# Side chains and strand pairing in a restriction endonuclease minibinder

The target was a restriction endonuclease from Pseudomonadota.

Target sequence: MTTITTKEESATKERLRLGRALRSGHLVFDGEEKVLHIVRDGMALHSISYSSLSPSQWGYVYERHVGLQFEAEGYAVTYRGLQFGFVDNGVDLVLERDDETIYVQCKYTLGKRISANEVRWILHKADAYLAKQYQGHRLHFHLVEAPRESRRLFG

Starting minibinder sequence: QKKSMEEILRDAAEALGYKPLEELSEEEKRKKPDGDIEMHFEFPDDDGEVQERTYRRINKKALKR

Here is the predicted structure of the unmutated complex.
């Protein structure tokens, strides 16, 4: 049985709301106005100021951004980070096409370089997770480190 | 001196038994036994340019057959 605090319930609700918005369209990053637009059929369904996004929310934006690239390549994408949060530290995306399965871990950081110890731990967990999976033993590790003085994540 | 992200990733991958694809022998490239895992890294280098590297973990038991 899992006990959830009111603060954790709010964070989950916000993640799921952001996830629904992110999945409603493709992403357009307006670096001039510092706004993320989520667009479908030529219409901006959501417009989210860069300043309103927390570091963890930028991680979810990055996950969707990477997922969209794979969708364009014909993969069916499962967004595990958006669905379950980053508590499950192994795999953020699962990509499927025919009999090919690819596991993706996305890492977006702002202002602080990811440490060598954290990288070793992340890869160790991913390696162990992949050893348990049936077929398609591939990992894509996507890392973006943005300088704290610059918020130019995607363009 | 501080390690680059490429060196950090390489050190971590090699500690788990992975090799860059370009360092595989022709025998290793042809033998794809069950249990091989391929890691593709996409990361910014020290200049901020996105780099890509691919590593494979070879099942050494299959090579001895």
């Amino acid at each position: 049985m899992t006990t959830i605090t009111t603060k954790e319930e709010s964070a989950t609700k916000e993640r799921l709301r952001l996830g629904r918005a992110l999945r409603s369209g493709h992403l357009v990053f307006d670096g001039e106005e510092k706004v993320l637009h989520i667009v479908r059929d030529g219409m901006a369904l959501h417009s989210i100021s860069y300043s309103s996004l927390s570091p963890s929310q930028w991680g979810y934006v990055y996950e969707r951004h990477v997922g969209l690239q794979f969708e364009a390549e014909g993969y069916a994408v499962t967004y595990r980070g958006l669905q379950f949060g980053f508590v499950d530290n192994g795999v953020d995306l699962v990509l499927e096409r025919d009999d090919e399965t690819i596991y993706v871990q996305c890492k977006y950081t702002l202002g602080k370089r990811i440490s060598a110890n954290e990288v070793r731990w992340i890869l160790h967990k991913a390696d162990a997770y992949l050893a348990k999976q049936y077929q398609g033993h591939r990992l894509h590790f996507h890392l973006v480190e943005a300088p704290r003085e610059s918020r130019r994540l995607f363009g | 001196q501080k390690k680059s992200m490429e060196e950090i990733l390489r050190d971590a991958a090699e500690a788990l038994g992975y090799k860059p694809l370009e360092e595989l022998s022709e025998e290793e490239k042809r033998k794809k036994p069950d249990g091989d895992i391929e890691m593709h890294f996409e990361f910014p280098d020290d200049d901020g340019e996105v780099q890509e590297r691919t590593y494979r973990r070879i099942n050494k038991k299959a090579l001895k057959r």

All structures and binding effects described here, however plausible, were computed rather than measured.

## The binder strand and its neighbouring helix

Round 1 made the binder substitutions I37L, M39Q and H40V, and predicted binding was greatly reduced. Binder M39 had rested against target L123, D127 and L139, which glutamine only grazed, and L37 kept target L130 but lost H137. V40 preserved the backbone hydrogen bonds to the target strand. Placing a polar amide among leucines was a likely cost, although it was not tested alone.

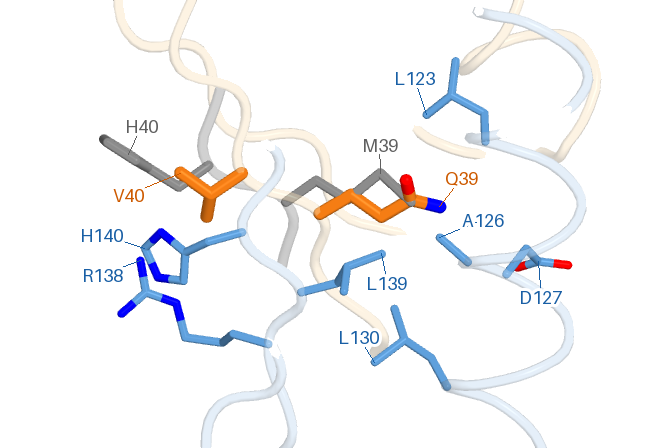
H40V and M39Q near target L123, D127, L139 and H140, with old side chains gray, new ones orange and target residues blue. These views use one predicted model apiece and draw its polar contacts as dashes; the discussion ignores those that don't recur across predictions.

Round 2 tried L16F, G35A and D36T on the starting design, giving what was expected to be a weaker binder. F16 met target L123 and H124 as leucine had, while binder positions 35 and 36 lost their faint contact with target H137. The binder also shifted, so no single cause stood out.

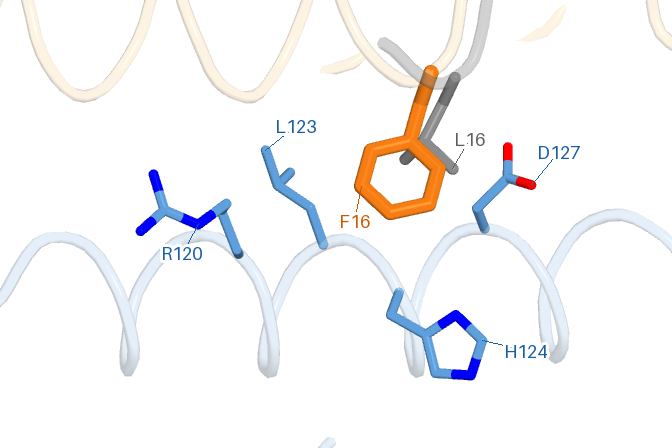
L16F beside target R120, L123, H124 and D127.

With L9P, M39I and E42D in round 3, predicted binding fell sharply. Binder position 9 lost target F141, I39 retained only target L123, and the backbone at position 42 slid from target F141 and L143 to L143 and E145. Proline, which lacks a backbone amide hydrogen, may also have disturbed the binder helix.

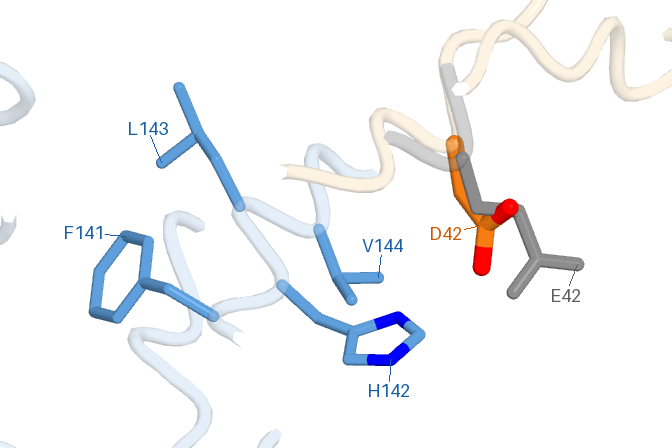
E42D alongside target F141, H142, L143 and V144.

Round 4 combined K2V, E42S and F43M, which reduced predicted binding. The binder strand slid again, and position 43 faced target E145 instead of L143. Serine lacked the hydrogen bond and packing that binder E42 had made with target H142, and V2 lost a light touch on target R113. Poorer side-chain contact along the strand may have contributed.

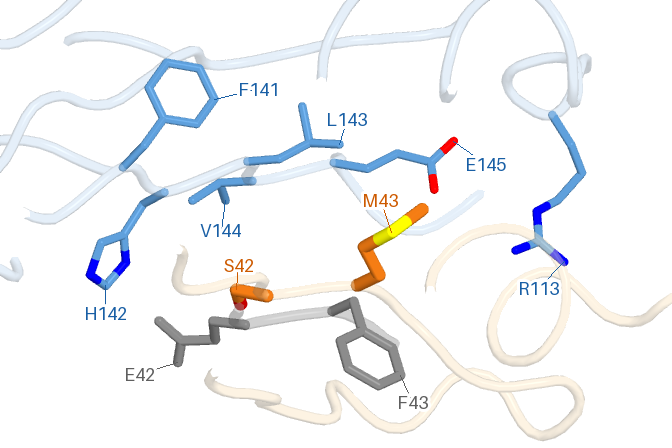
E42S and F43M with target R113 and the strand from F141 to E145.

Round 5 introduced L9Y and V50T, and predicted binding improved. Binder L9 had leaned on target F141, whereas tyrosine lay against V119 and L143 and hydrogen-bonded to E145. T50 only brushed target P147, so tyrosine seemed the likelier contributor, with a ring for the nonpolar patch and a hydroxyl for the adjacent carboxylate. The strand pairing shifted too, but similar shifts had accompanied losses. This design became the running best.

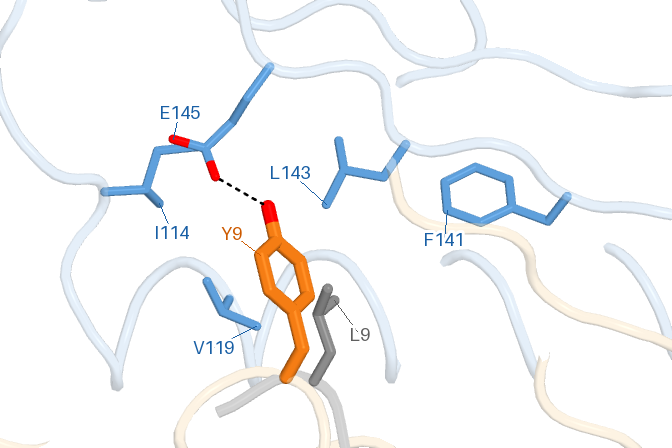
L9Y among target I114, V119, F141, L143 and E145.

## Around target D127 and E145

In round 6, A12V, Y18H and F43T left predicted binding far below that of the running best. H18 kept the hydrogen bond to target D127 but lacked tyrosine's packing there. V12 and T43 kept their partners, yet binder M39 came away from target L123 and A126. The bulkier valine may have wedged the binder and target helices apart.

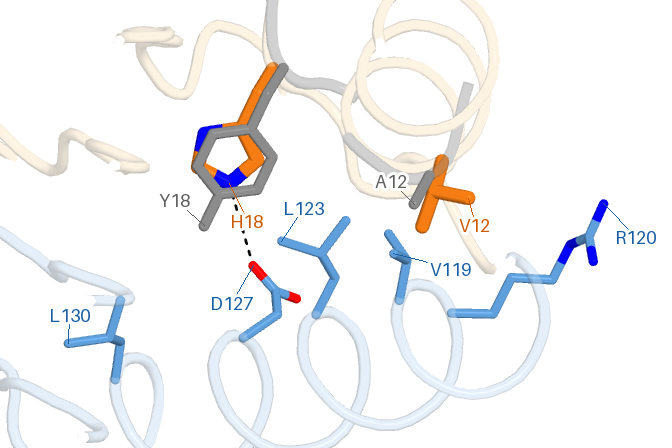
A12V and Y18H facing target V119, R120, L123, D127 and L130.

The round 7 design, carrying S4G, Y18H and I37M, was expected to be a weaker binder. Histidine again retained only the hydrogen bond to target D127. M37 held target L130 but lost Y134, and G4 gave up a glancing contact with target R113. Together with round 6, this suggested that the ring of binder Y18 mattered as well as its hydroxyl.

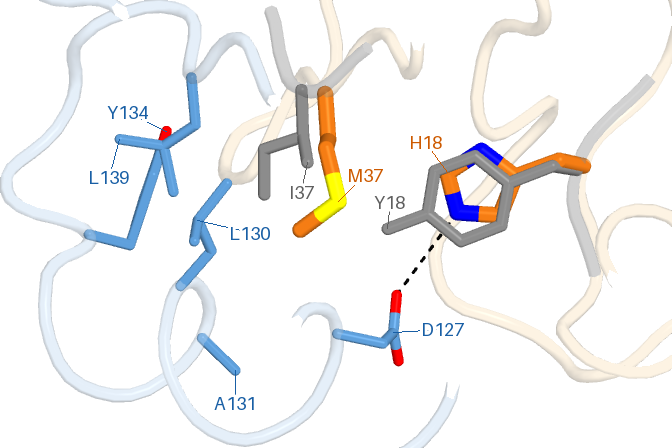
I37M and Y18H near target D127, L130, A131 and Y134.

Round 8 paired Y9F with H40N, and predicted binding was reduced. Phenylalanine still covered target V119 and L143 but had no hydroxyl to offer E145, which also lost contact with binder F43. N40 maintained both the backbone pairing and the contact with target H142. The missing hydroxyl was therefore the simpler explanation, though H40N could not be excluded.

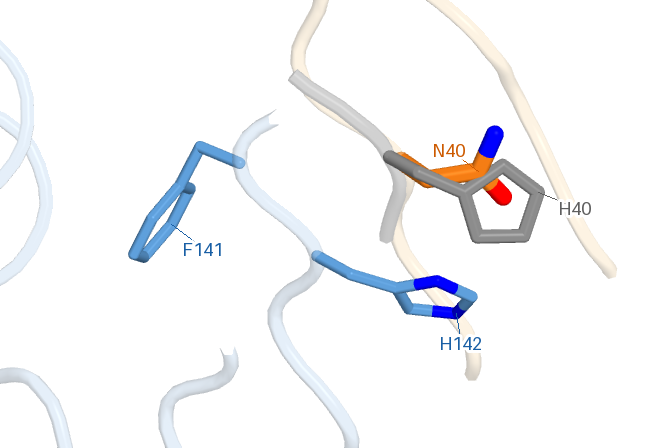
H40N next to target F141 and H142.

K2Y and Y9E followed in round 9, with a large reduction in predicted binding. Glutamate only skimmed target V119 and L123, giving up tyrosine's packing and its bond to target E145. A negative charge probably suited neither the nonpolar patch nor the nearby acid. Binder Y2 found no lasting partner.

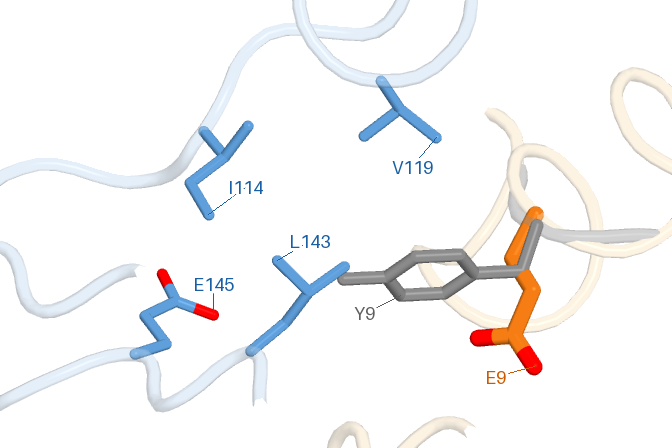
Y9E among target I114, V119, L143 and E145.

Round 10 brought Y18K, E42F and R57H, and the result was expected to bind more weakly. Target D127 gained a salt bridge from binder K18, but lost the one from R57 along with its tyrosine contacts. F42 kept the backbone pairing and added contact with target H142. A relocated positive charge apparently did not replace the original arrangement around D127.

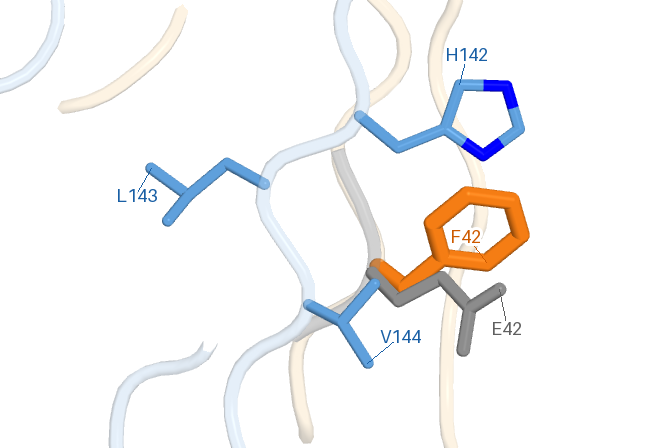
E42F beside target H142, L143 and V144.

## Along the target's strand edge and helix face

After I8A and D36N in round 11, predicted binding was essentially unchanged. Alanine kept target A116 but no longer reached V119, while N36 retained the backbone hydrogen bond to target L139. Main-chain bonds do not directly involve the side chain, which may explain the tolerance for asparagine. Neither substitution was carried forward.

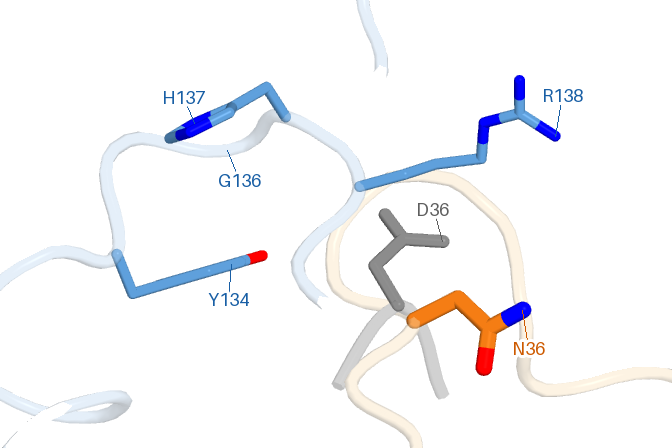
D36N near target Y134, G136, H137 and R138.

Round 12 tested I37L and E42Q, leaving predicted binding about the same and the running best in place. L37 stayed on target L130 and exchanged Y134 for L139. Q42 reproduced glutamate's contacts with target L143, V144 and E145, so its charge appeared dispensable. The tolerance for I37L also hinted that the other substitutions had caused the loss in round 1.

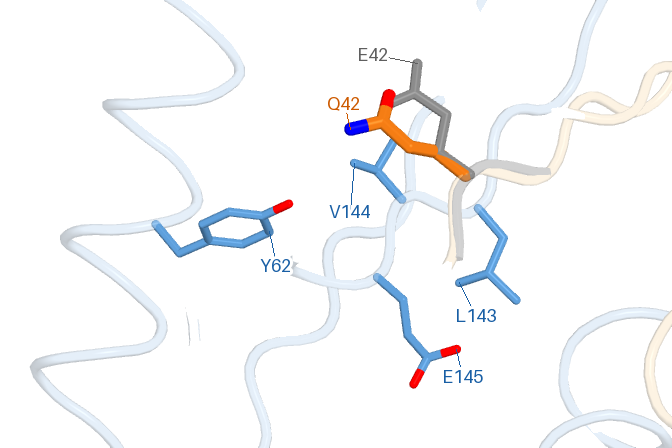
E42Q with target Y62, L143, V144 and E145.

Y9I, D36T and F43K made up round 13, whose design was expected to be a much weaker binder. Isoleucine made only marginal contact with target V119 and L123 and could not hydrogen-bond to E145. T36 lost its backbone bond to target L139, and K43 left target E145. The binder strand seemed to loosen at both ends while the helix lost its tyrosine anchor.

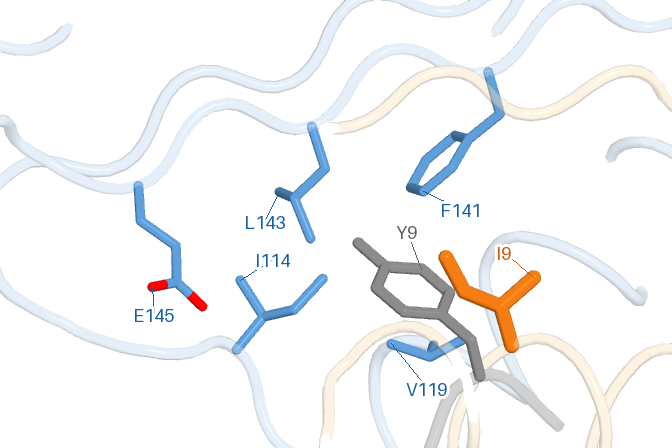
Y9I among target I114, V119, F141, L143 and E145.

Round 14 made K2L and L16P, and predicted binding declined. Binder L16 had nestled against target L123 and H124, whereas proline made no stable contact. Nearby binder A12 and Y18 lost packing too, as might follow from a distorted helix end. L2, like lysine before it, merely grazed target R113.

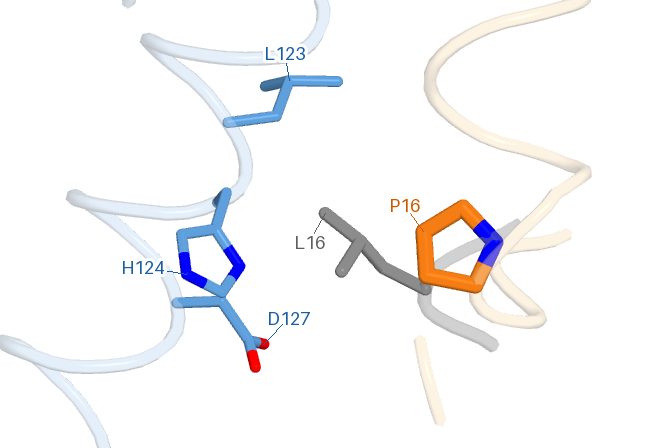
L16P opposite target L123, H124 and D127.

## The nonpolar core and its flanking loops

In round 15, M5R, D36F and F43Y produced no appreciable change in predicted binding. Arginine kept methionine's contact with target R113 and added a hydrogen bond to the I114 backbone and a salt bridge to E145. However, it brought positive charge close to R113, and F36 lost the backbone bond to target L139. Y43 stayed against target E145. Gains and costs may have cancelled, and the running best was retained.

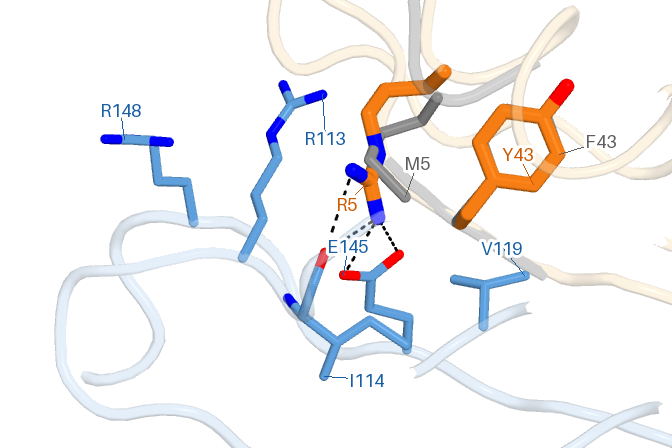
M5R and F43Y near target R113, I114, E145 and R148.

Round 16 combined M39W, F43K and T50M, and predicted binding dropped steeply. Tryptophan kept target L123, D127 and F141 and traded A126 for L130, while K43 met target E145 and M50 met P147. Elsewhere, binder A12, L16 and I37 each lost packing. The large indole may have crowded the core and displaced its neighbours.

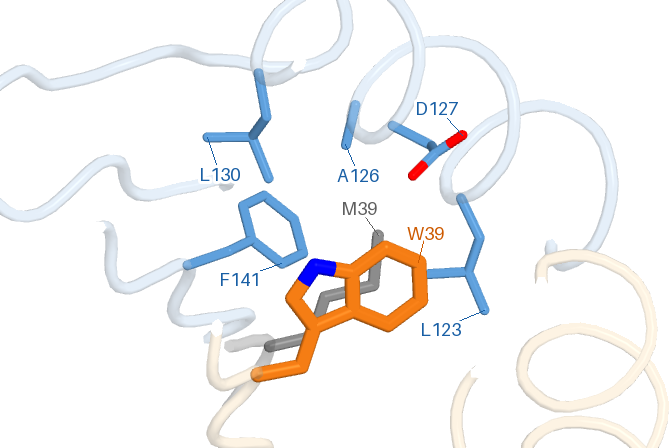
M39W among target L123, A126, D127, L130 and F141.

With M5L, L16F and M39N, the round 17 design was expected to be a far weaker binder. It could not be placed reliably on the target, so its contacts offered no explanation. Replacing binder M39, which had lain against target L123, A126, D127 and F141, with a short polar residue was a plausible cause.

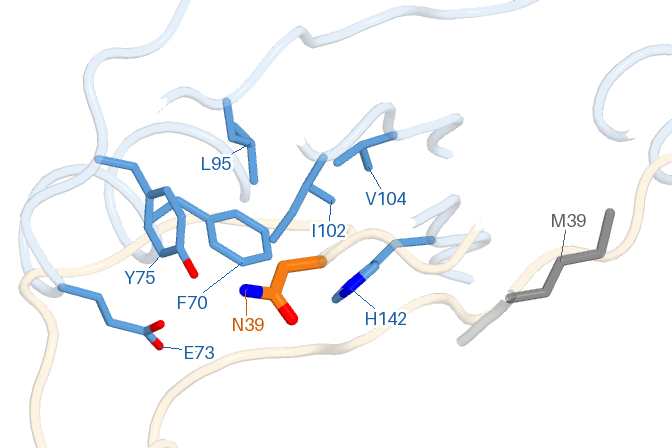
M39N, with the variant laid onto the earlier design's pose, shown with target F70, E73, Y75, L95, I102, V104 and H142.

Round 18 introduced M5Q, E14I and G35P, and predicted binding was improved. Glutamine kept methionine's contact with target R113 and hydrogen-bonded to the I114 backbone and to E145, reaching the same partners as arginine without its charge. Where glycine had made no lasting contact, P35 settled against target A131 and Y134. Binder position 14 stayed off the interface, and binder D36 gained a salt bridge to target R138. Both Q5 and P35 plausibly helped, but neither was isolated. All three substitutions joined the running best.

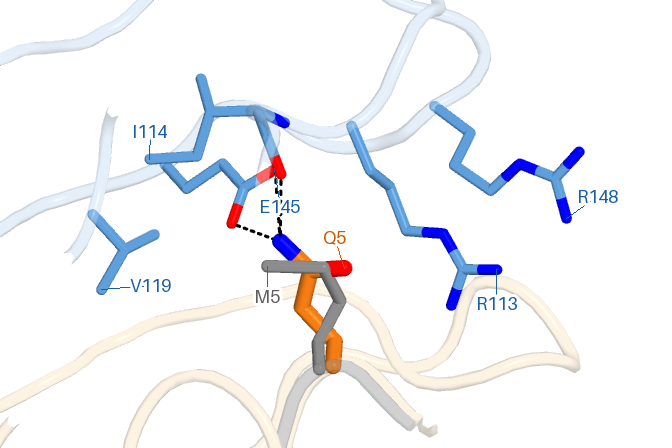
M5Q beside target R113, I114, V119, E145 and R148.

## The interface as a whole

The best design overall came from round 18 and carried M5Q, L9Y, E14I, G35P and V50T. Its interface was modelled with confidence, and it was expected to be a much stronger binder than the starting design.

Final sequence: QKKSQEEIYRDAAIALGYKPLEELSEEEKRKKPDPDIEMHFEFPDDDGETQERTYRRINKKALKR

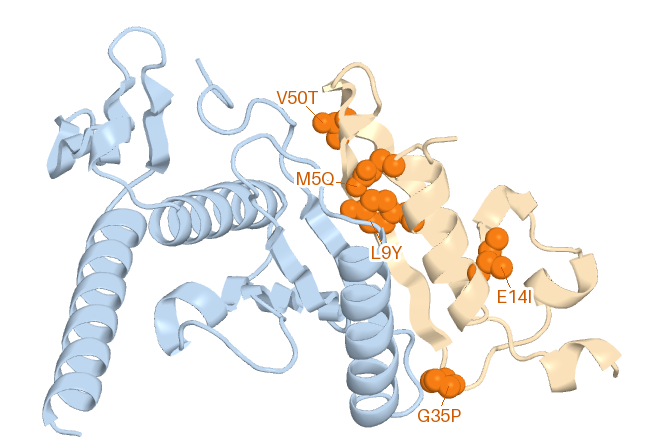
The final complex, with the target pale blue, the binder pale orange and side chains that differ from the start as orange spheres.

The predictions favored a binder strand whose positions 36, 38, 40 and 42 paired through the backbone with target L139, F141, L143 and E145. Conservative substitutions such as D36N, I37L and E42Q were tolerated along it. At binder position 39 they favored flexible, nonpolar methionine: every design with a polar, branched or much bulkier replacement fared far worse, though each also carried other substitutions.

On the binder helix, the clearest preference was tyrosine at position 9, covering target V119 and L143 while bonding to E145. Small A12 and aliphatic L16 suited the surface around target L123, and binder Y18 and R57 supplied packing, a hydrogen bond and a countercharge to target D127. At the flanks, the favored design had a neutral hydrogen-bonding side chain at position 5 and proline at 35. The predictions argued against proline in the helix, an acid at position 9 and, less directly, lysine in place of aromatic F43.